# Nanobody variants against DivK

A methionine on a helix, with a second methionine in a nearby loop, gave this site on the bacterial response regulator DivK its character: a nonpolar patch among charged, mostly acidic side chains.

Target sequence: MRILIAEDHPDNREMLTRRLERRGYEVRCAENGAEAVDMAKESLPDLILMDISMPVMSGIEATKMLRQTPDTSAVKIVALTAHAMESARRECMEAGCDDFATKPVDFAGLIALIEKHAPVANRNV

Starting nanobody: EVQLVESGGGLVQPGRSLTLSCAASGFTVSTSLMGWYRQAPGKQRELVAAIYRDVTFYIDSVRGRFTISRDNAKNSIYLQMNSLRPEDTALYYCARASYGSGSESAQIYWGQGTQVTVSS

Predicted structure:
Amino acid sequence: MRILIAEDHPDNREMLTRRLERRGYEVRCAENGAEAVDMAKESLPDLILMDISMPVMSGIEATKMLRQTPDTSAVKIVALTAHAMESARRECMEAGCDDFATKPVDFAGLIALIEKHAPVANRNV
Amino acid sequence: EVQLVESGGGLVQPGRSLTLSCAASGFTVSTSLMGWYRQAPGKQRELVAAIYRDVTFYIDSVRGRFTISRDNAKNSIYLQMNSLRPEDTALYYCARASYGSGSESAQIYWGQGTQVTVSS
Repeated sequence: MRILIAEDHPDNREMLTRRLERRGYEVRCAENGAEAVDMAKESLPDLILMDISMPVMSGIEATKMLRQTPDTSAVKIVALTAHAMESARRECMEAGCDDFATKPVDFAGLIALIEKHAPVANRNV
Repeated sequence: EVQLVESGGGLVQPGRSLTLSCAASGFTVSTSLMGWYRQAPGKQRELVAAIYRDVTFYIDSVRGRFTISRDNAKNSIYLQMNSLRPEDTALYYCARASYGSGSESAQIYWGQGTQVTVSS
């Protein structure tokens, strides 16, 4: 299963990458929302972990762009947000996110969300 | 040292056009995530447009009217603003994302801003 992580914090990006790779996921990283869009258009991932609070182009804006681009419009997007408030959840879902997780990331819970949205063809065979 | 210098603001009538410029120094614009933000009176600063490599982004209220562009030779970005409306009145800022160290989120470098006023 191919995962694209969009995360502006280098340490968080490295930590998530290493932990996901140990679980057998193929991981690529973007440092901002624009890079995430560019990389997804170049090589479509199975799922994007999208940090919402990125500077200049937030995960909200990046999600909207992905949904408006035919080649990426159906990609699974799980938002990573510091805010558990209902307004933050609603904003993510209105932009087109498929689900969300709160930071700091509970890794076991994150794996459950990833597997919830995994394509049937990418389940471990 | 990172510096961002905006210019091109002014007072215009509705329906007219302006071009904002942002000259950058201390970093390379062509490899950076760049954006234009605006802050209207009594409102929070909001992203208007962004550019990274070949990717451009616009908020819905300006899509089709505003165009962000980049001139790599001049290390500059521009915002062409057509069909200006009174609601576009704001202080416009050039912005660059810079990634901080450690666990902190990336920081945004701001210019001083250039005032755009659209008045009938």

All structures and binding outcomes here were computed, and none was measured. Numbering runs sequentially along each chain, without an antibody scheme. Each round was compared with the baseline, the best design up to that point.

## The methionine patch and the Asp38 helix

Round 1 put phenylalanine in place of Leu33 in CDR1, leucine in place of Tyr52 in CDR2 and proline in place of Gly102 in CDR3. Predicted affinity rose, and this became the baseline. The starting nanobody had no reliable placement, but now Phe33 lay against the target's Ala34, Met57 and Met65, and Leu52 against its Val37 and Asp38. Pro102 made no lasting contact, so the gain probably came from nonpolar packing at the other two positions.

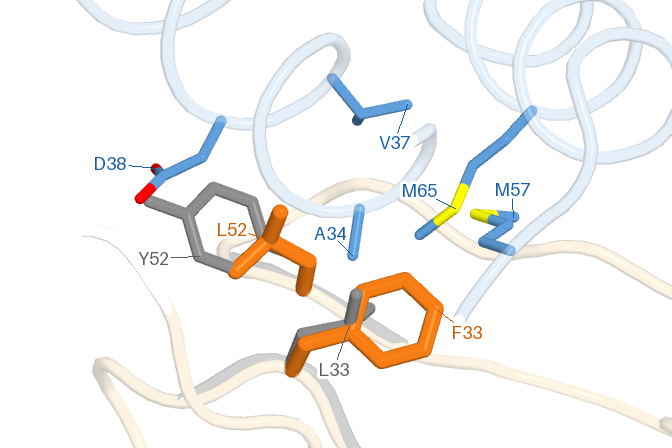
Phenylalanine in place of Leu33 and leucine in place of Tyr52, with old side chains (gray) overlaid on the new pose (orange) near target Ala34, Val37, Asp38, Met57 and Met65 (blue). The close-ups each come from a single predicted structure, whose polar contacts are dashed; a bond that most other predictions lack is treated as absent in the text.

In round 2, leucine in place of Phe33 and serine in place of CDR3's Tyr99 were predicted to weaken binding, leaving no dependable pose. Tyr99 had covered the target's Ala34, Glu35 and Asp38 and hydrogen-bonded to Asp38. Either lost ring could have mattered.

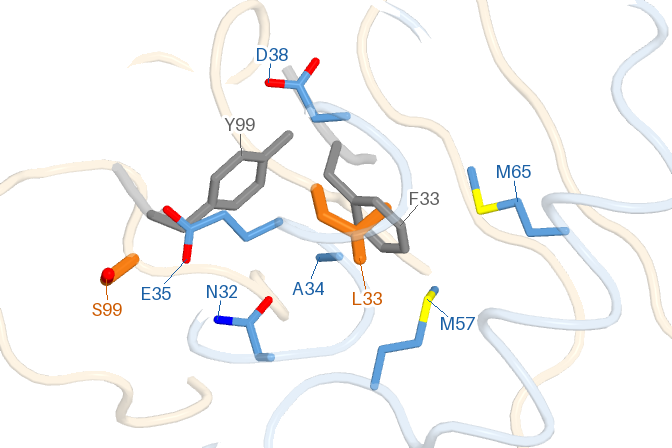
Leucine in place of Phe33 and serine in place of Tyr99, near target Ala34, Asp38 and Met57.

Round 3, with proline in place of Arg53 and arginine in place of Val55 in CDR2, came out far behind in the prediction. The variant could not be placed reliably. Proline could not keep Arg53's salt bridge to target Asp38, and Arg55 may have been repelled by target Lys41, which valine had touched.

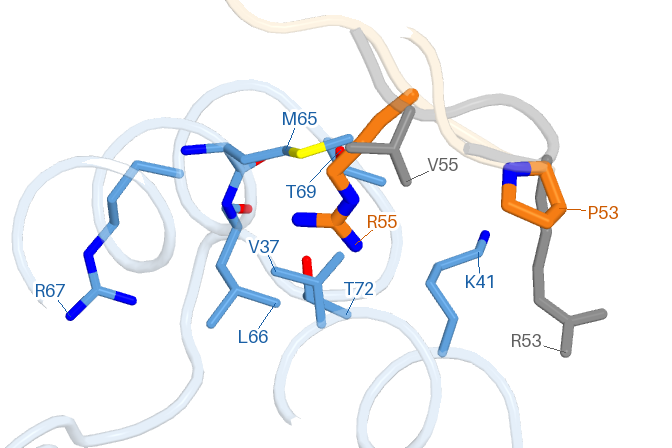
Arginine in place of Val55 and proline in place of Arg53, overlaid on the earlier pose near target Lys41, Met65 and Thr69.

Round 4 combined asparagine in place of Leu52, tryptophan in place of CDR2's Phe57 and threonine in place of Tyr99. Predicted affinity fell sharply, and the pose became uncertain. Phe57 had rested on the target's Glu61, Lys64 and Met65. A larger ring there, a polar amide beside target Val37 or the missing tyrosine could each have contributed.

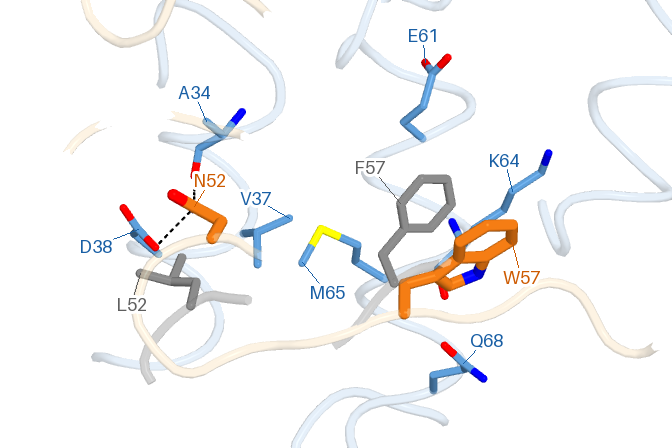
Tryptophan in place of Phe57 and asparagine in place of Leu52, near target Val37, Lys64 and Met65.

With leucine in place of Phe33, isoleucine in place of Leu52 and alanine in place of Tyr99, the round 5 variant was expected to be a much weaker binder. No convincing pose emerged. All three replacements were nonpolar, suggesting that size and shape mattered too.

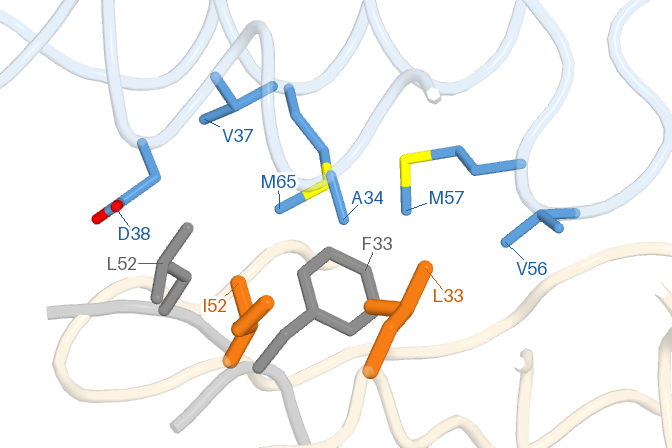
Leucine in place of Phe33 and isoleucine in place of Leu52, near target Ala34, Val37 and Met57.

## Lys41 and the acidic rim

Round 6 introduced leucine in place of Val55 and, in CDR3, glycine in place of both Pro102 and Ser105. It came out ahead in the prediction and became the baseline. Leu55 met the same target residues as valine (Lys41, Met65 and Thr69), neither CDR3 position held a contact before or after, and Phe33 lost its contact with target Met65. Leucine may have filled the space better, but the contacts did not explain the gain.

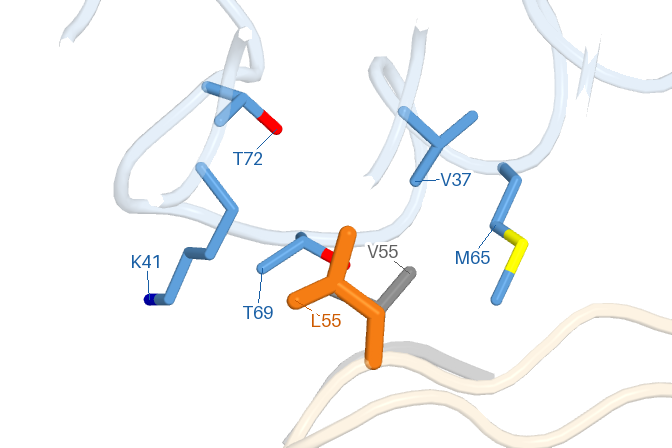
Leucine in place of Val55, near target Lys41, Met65 and Thr69.

Round 7 tried tyrosine in place of Arg53, glycine in place of Asp54 and phenylalanine in place of Tyr99, and predicted affinity fell. At target Asp38, position 53 traded its salt bridge for a hydrogen bond, while position 99 kept its packing but lost its hydrogen bond. Asp54's salt bridge to target Lys41 also disappeared. These losses probably outweighed any relief from removing a negative charge near target Asp71.

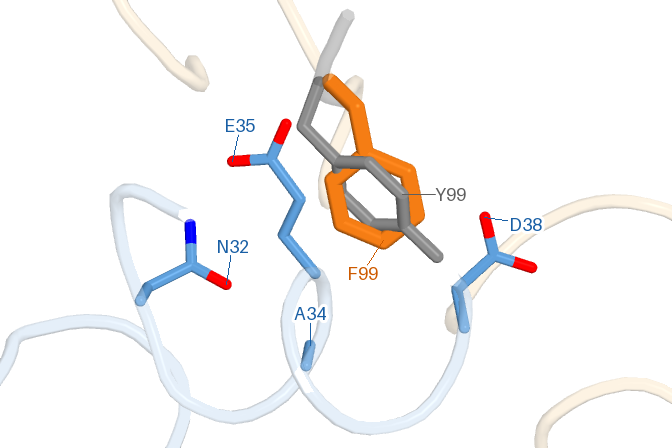
Phenylalanine in place of Tyr99, near target Ala34, Glu35 and Asp38.

In round 8, valine in place of Tyr58, leucine in place of Tyr99 and alanine in place of Gly100 left predicted affinity about level, so the baseline stayed. Position 58 still only grazed target Gln68. Leu99 kept contact with target Ala34 and Asp38 but gave up Glu35 and the hydrogen bond. New packing of Phe33 and Ala97 on target Val56 may have compensated.

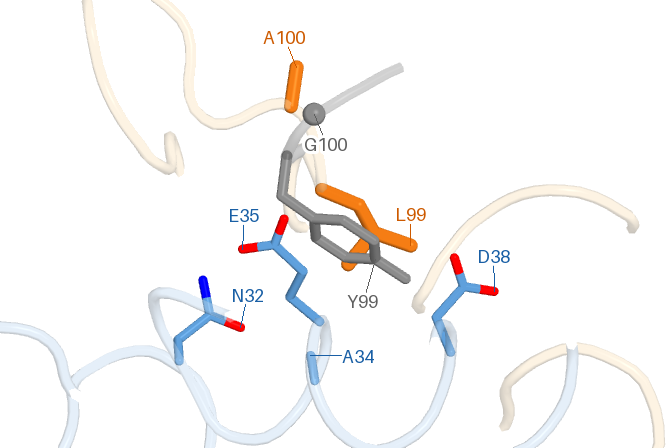
Leucine in place of Tyr99 and alanine in place of Gly100, near target Ala34, Glu35 and Asp38.

Round 9 put isoleucine in place of Thr56 and arginine in place of Tyr99. The pair was predicted to strengthen binding greatly and was carried forward. Position 56 only brushed the target's Met65 and Gln68, as before. Arg99 lay along target Glu35 and Asp38 and reached Glu42 with a salt bridge, while the nanobody's Ala106 gained contact with target Glu31. A long cation on this acidic helix was the likelier cause, despite its closeness to target Arg28 and the loss of Arg53's salt bridge.

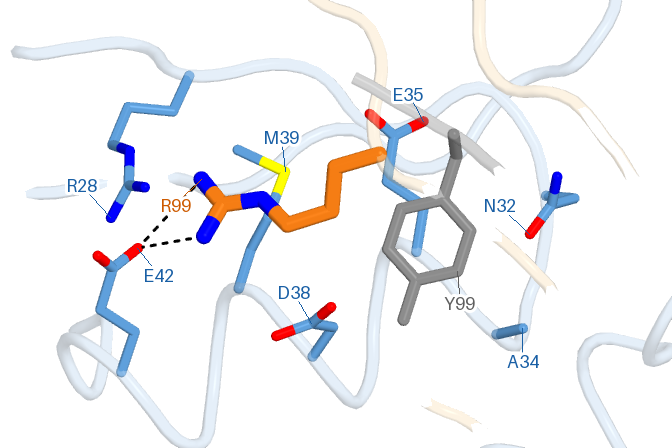
Arginine in place of Tyr99, near target Arg28, Glu35, Asp38 and Glu42.

## The CDR2 face and its neighbours

Round 10 placed tryptophan in place of both Leu52 and Asp54, and arginine in place of Phe57. Predicted affinity fell steeply, with no trustworthy pose. Plausible costs included crowding at target Val37, losing the salt bridge to target Lys41 and bringing a charge onto the methionine patch.

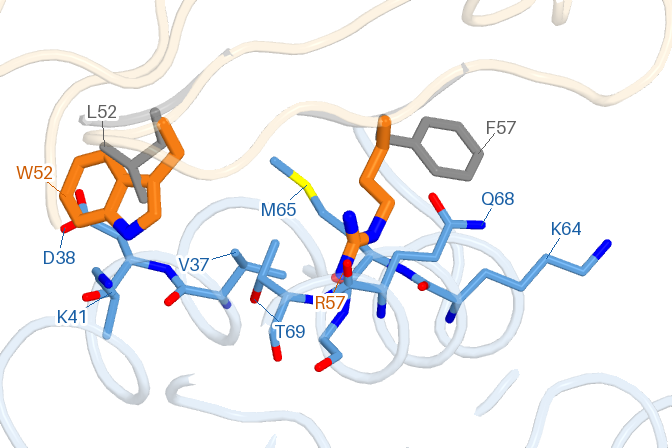
Arginine in place of Phe57 and tryptophan in place of Leu52, overlaid on the earlier pose near target Val37, Lys64 and Met65.

Tyrosine in place of Leu52, threonine in place of Ile56 and serine in place of Gly100 put round 11 far behind in the prediction. Its placement was unresolved. Tyrosine may have been too bulky for leucine's spot, and serine may have disturbed Gly100's backbone hydrogen bond to target Glu35.

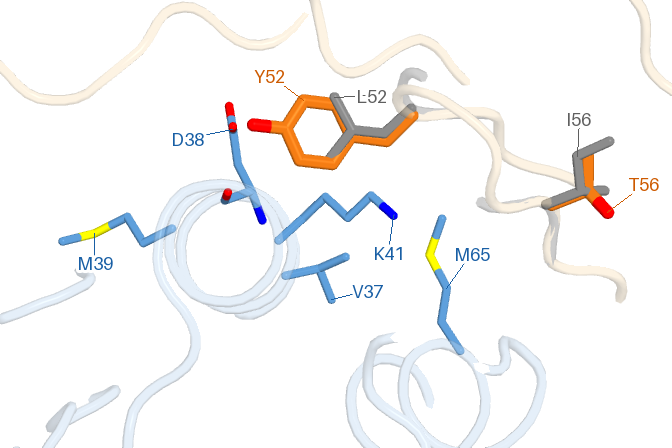
Tyrosine in place of Leu52 and threonine in place of Ile56, overlaid on the earlier pose near target Val37, Asp38 and Met65.

Round 12 used tryptophan in place of Phe33, histidine in place of Leu55 and phenylalanine in place of Ala97. This was expected to be a far weaker binder and had no settled pose. Phe33 already touched both target methionines, and Ala97 skimmed target Ala34 and Val56, so larger rings may have lacked room. Histidine also replaced a nonpolar partner of target Lys41 and Thr69.

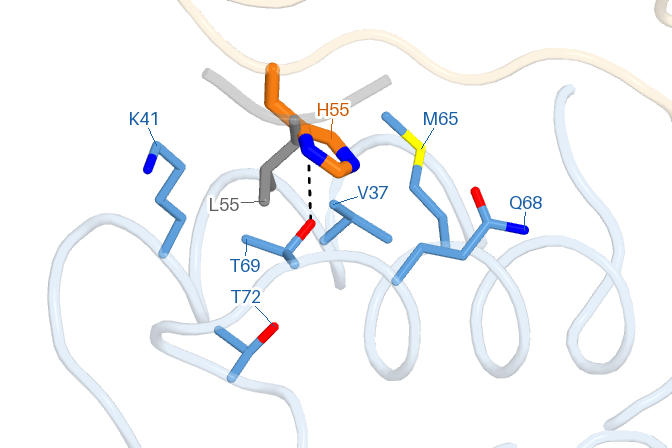
Histidine in place of Leu55, near target Lys41, Met65 and Thr69.

In round 13, valine in place of Leu52, glycine in place of Ile56 and tyrosine in place of Phe57 were predicted to weaken binding greatly. Val52 kept leucine's partners and added target Met65, but Tyr57 left target Met57 and Glu61 for Gln68. Framework Leu47 also lost target Met57, although Arg53 regained its salt bridge. The added hydroxyl or a looser backbone may have drawn CDR2 away from that methionine.

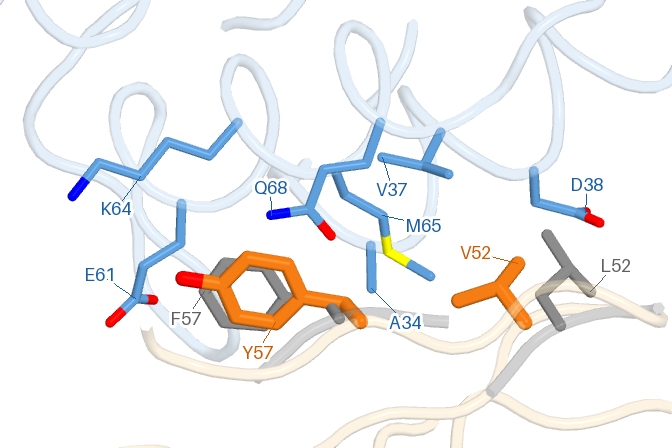
Tyrosine in place of Phe57 and valine in place of Leu52, near target Val37, Glu61, Met65 and Gln68.

Round 14 put alanine in place of both Phe33 and Phe57, and predicted affinity fell a long way. Without the two rings that had covered target Met57 and Met65, no clear pose remained. This supported their joint importance without separating them.

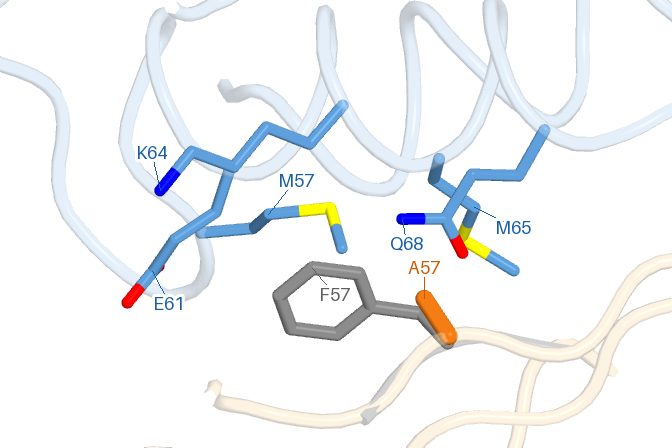
Alanine in place of Phe57, overlaid on the earlier pose near target Met57, Glu61, Lys64 and Met65.

With valine in place of Ala50, tyrosine in place of Leu52 and valine in place of Phe57, round 15 came out far behind in the prediction. The nanobody sat differently: position 50 lost target Met65, position 52 lost target Val37 and Asp38, and Val57 kept only the methionines. Extra bulk at 50 and 52 may have forced the shift.

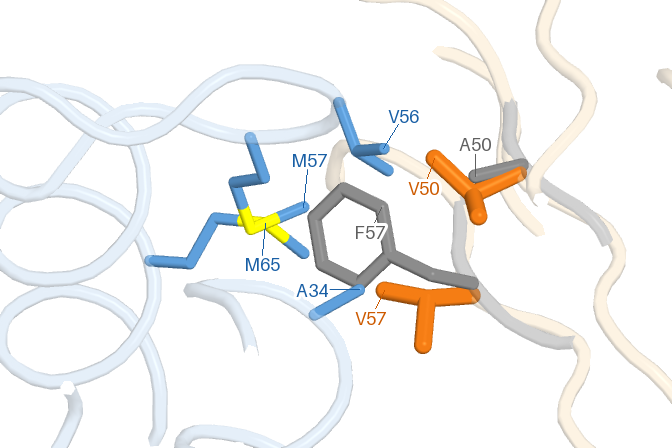
Valine in place of both Phe57 and Ala50, with the old binder overlaid on the new pose near target Met57 and Met65.

Round 16 tested alanine in place of Phe33, tyrosine in place of Leu52 and valine in place of Leu55. Predicted affinity fell. In an altered pose, Ala33 touched target Val56 instead of the methionines, Tyr52 moved to target Asn32 and Ala34, and Val55 to target Ala34 and Met65. These contacts apparently did not make up for the original packing.

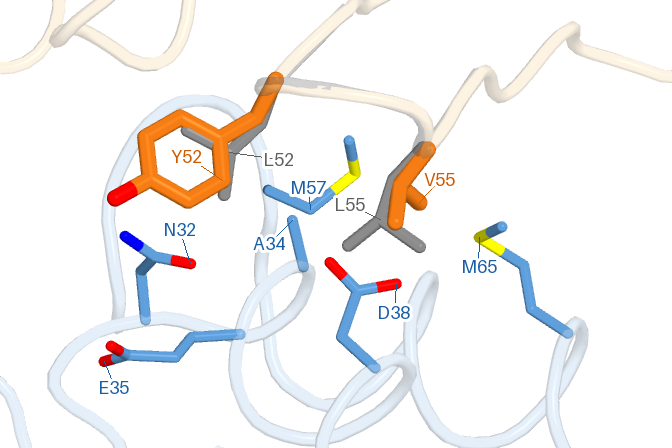
Valine in place of Leu55 and tyrosine in place of Leu52, with the old binder overlaid on the new pose near target Asn32, Ala34 and Met65.

## The whole interface

The round 9 design was the best overall, with a confidently modelled interface and predicted affinity far above the start. It carried Phe33, Leu52, Leu55, Ile56, Arg99 and Gly105 as mutations, with position 102 back at glycine.

Final sequence: EVQLVESGGGLVQPGRSLTLSCAASGFTVSTSFMGWYRQAPGKQRELVAAILRDLIFYIDSVRGRFTISRDNAKNSIYLQMNSLRPEDTALYYCARASRGSGSEGAQIYWGQGTQVTVSS

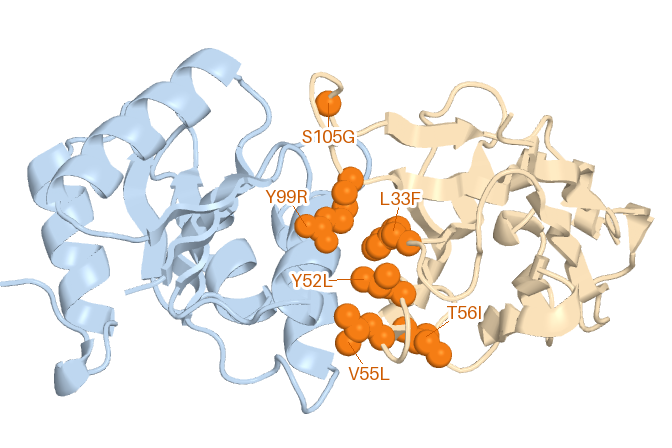
The final complex, with DivK pale blue, the nanobody pale orange and side chains that differ from the start as orange spheres.

The predictions favored a binder with phenylalanines at 33 and 57 over the target's Met57 and Met65, supported by Leu47 and a small Ala50. They also favored leucine at 52 against target Val37 and at 55 against target Lys41 and Thr69. Around that core, the preferred design matched charges, pairing Asp54 with target Lys41 and Arg99 with target Glu42, while its CDR3 backbone hydrogen-bonded to target Glu31 and Glu35.

The predictions disfavored variants that shrank or enlarged either phenylalanine, put an aromatic ring at 52, or brought polar or charged groups to 52, 55 or 57. Because every round combined mutations, these preferences were firmer as a pattern than for any single residue.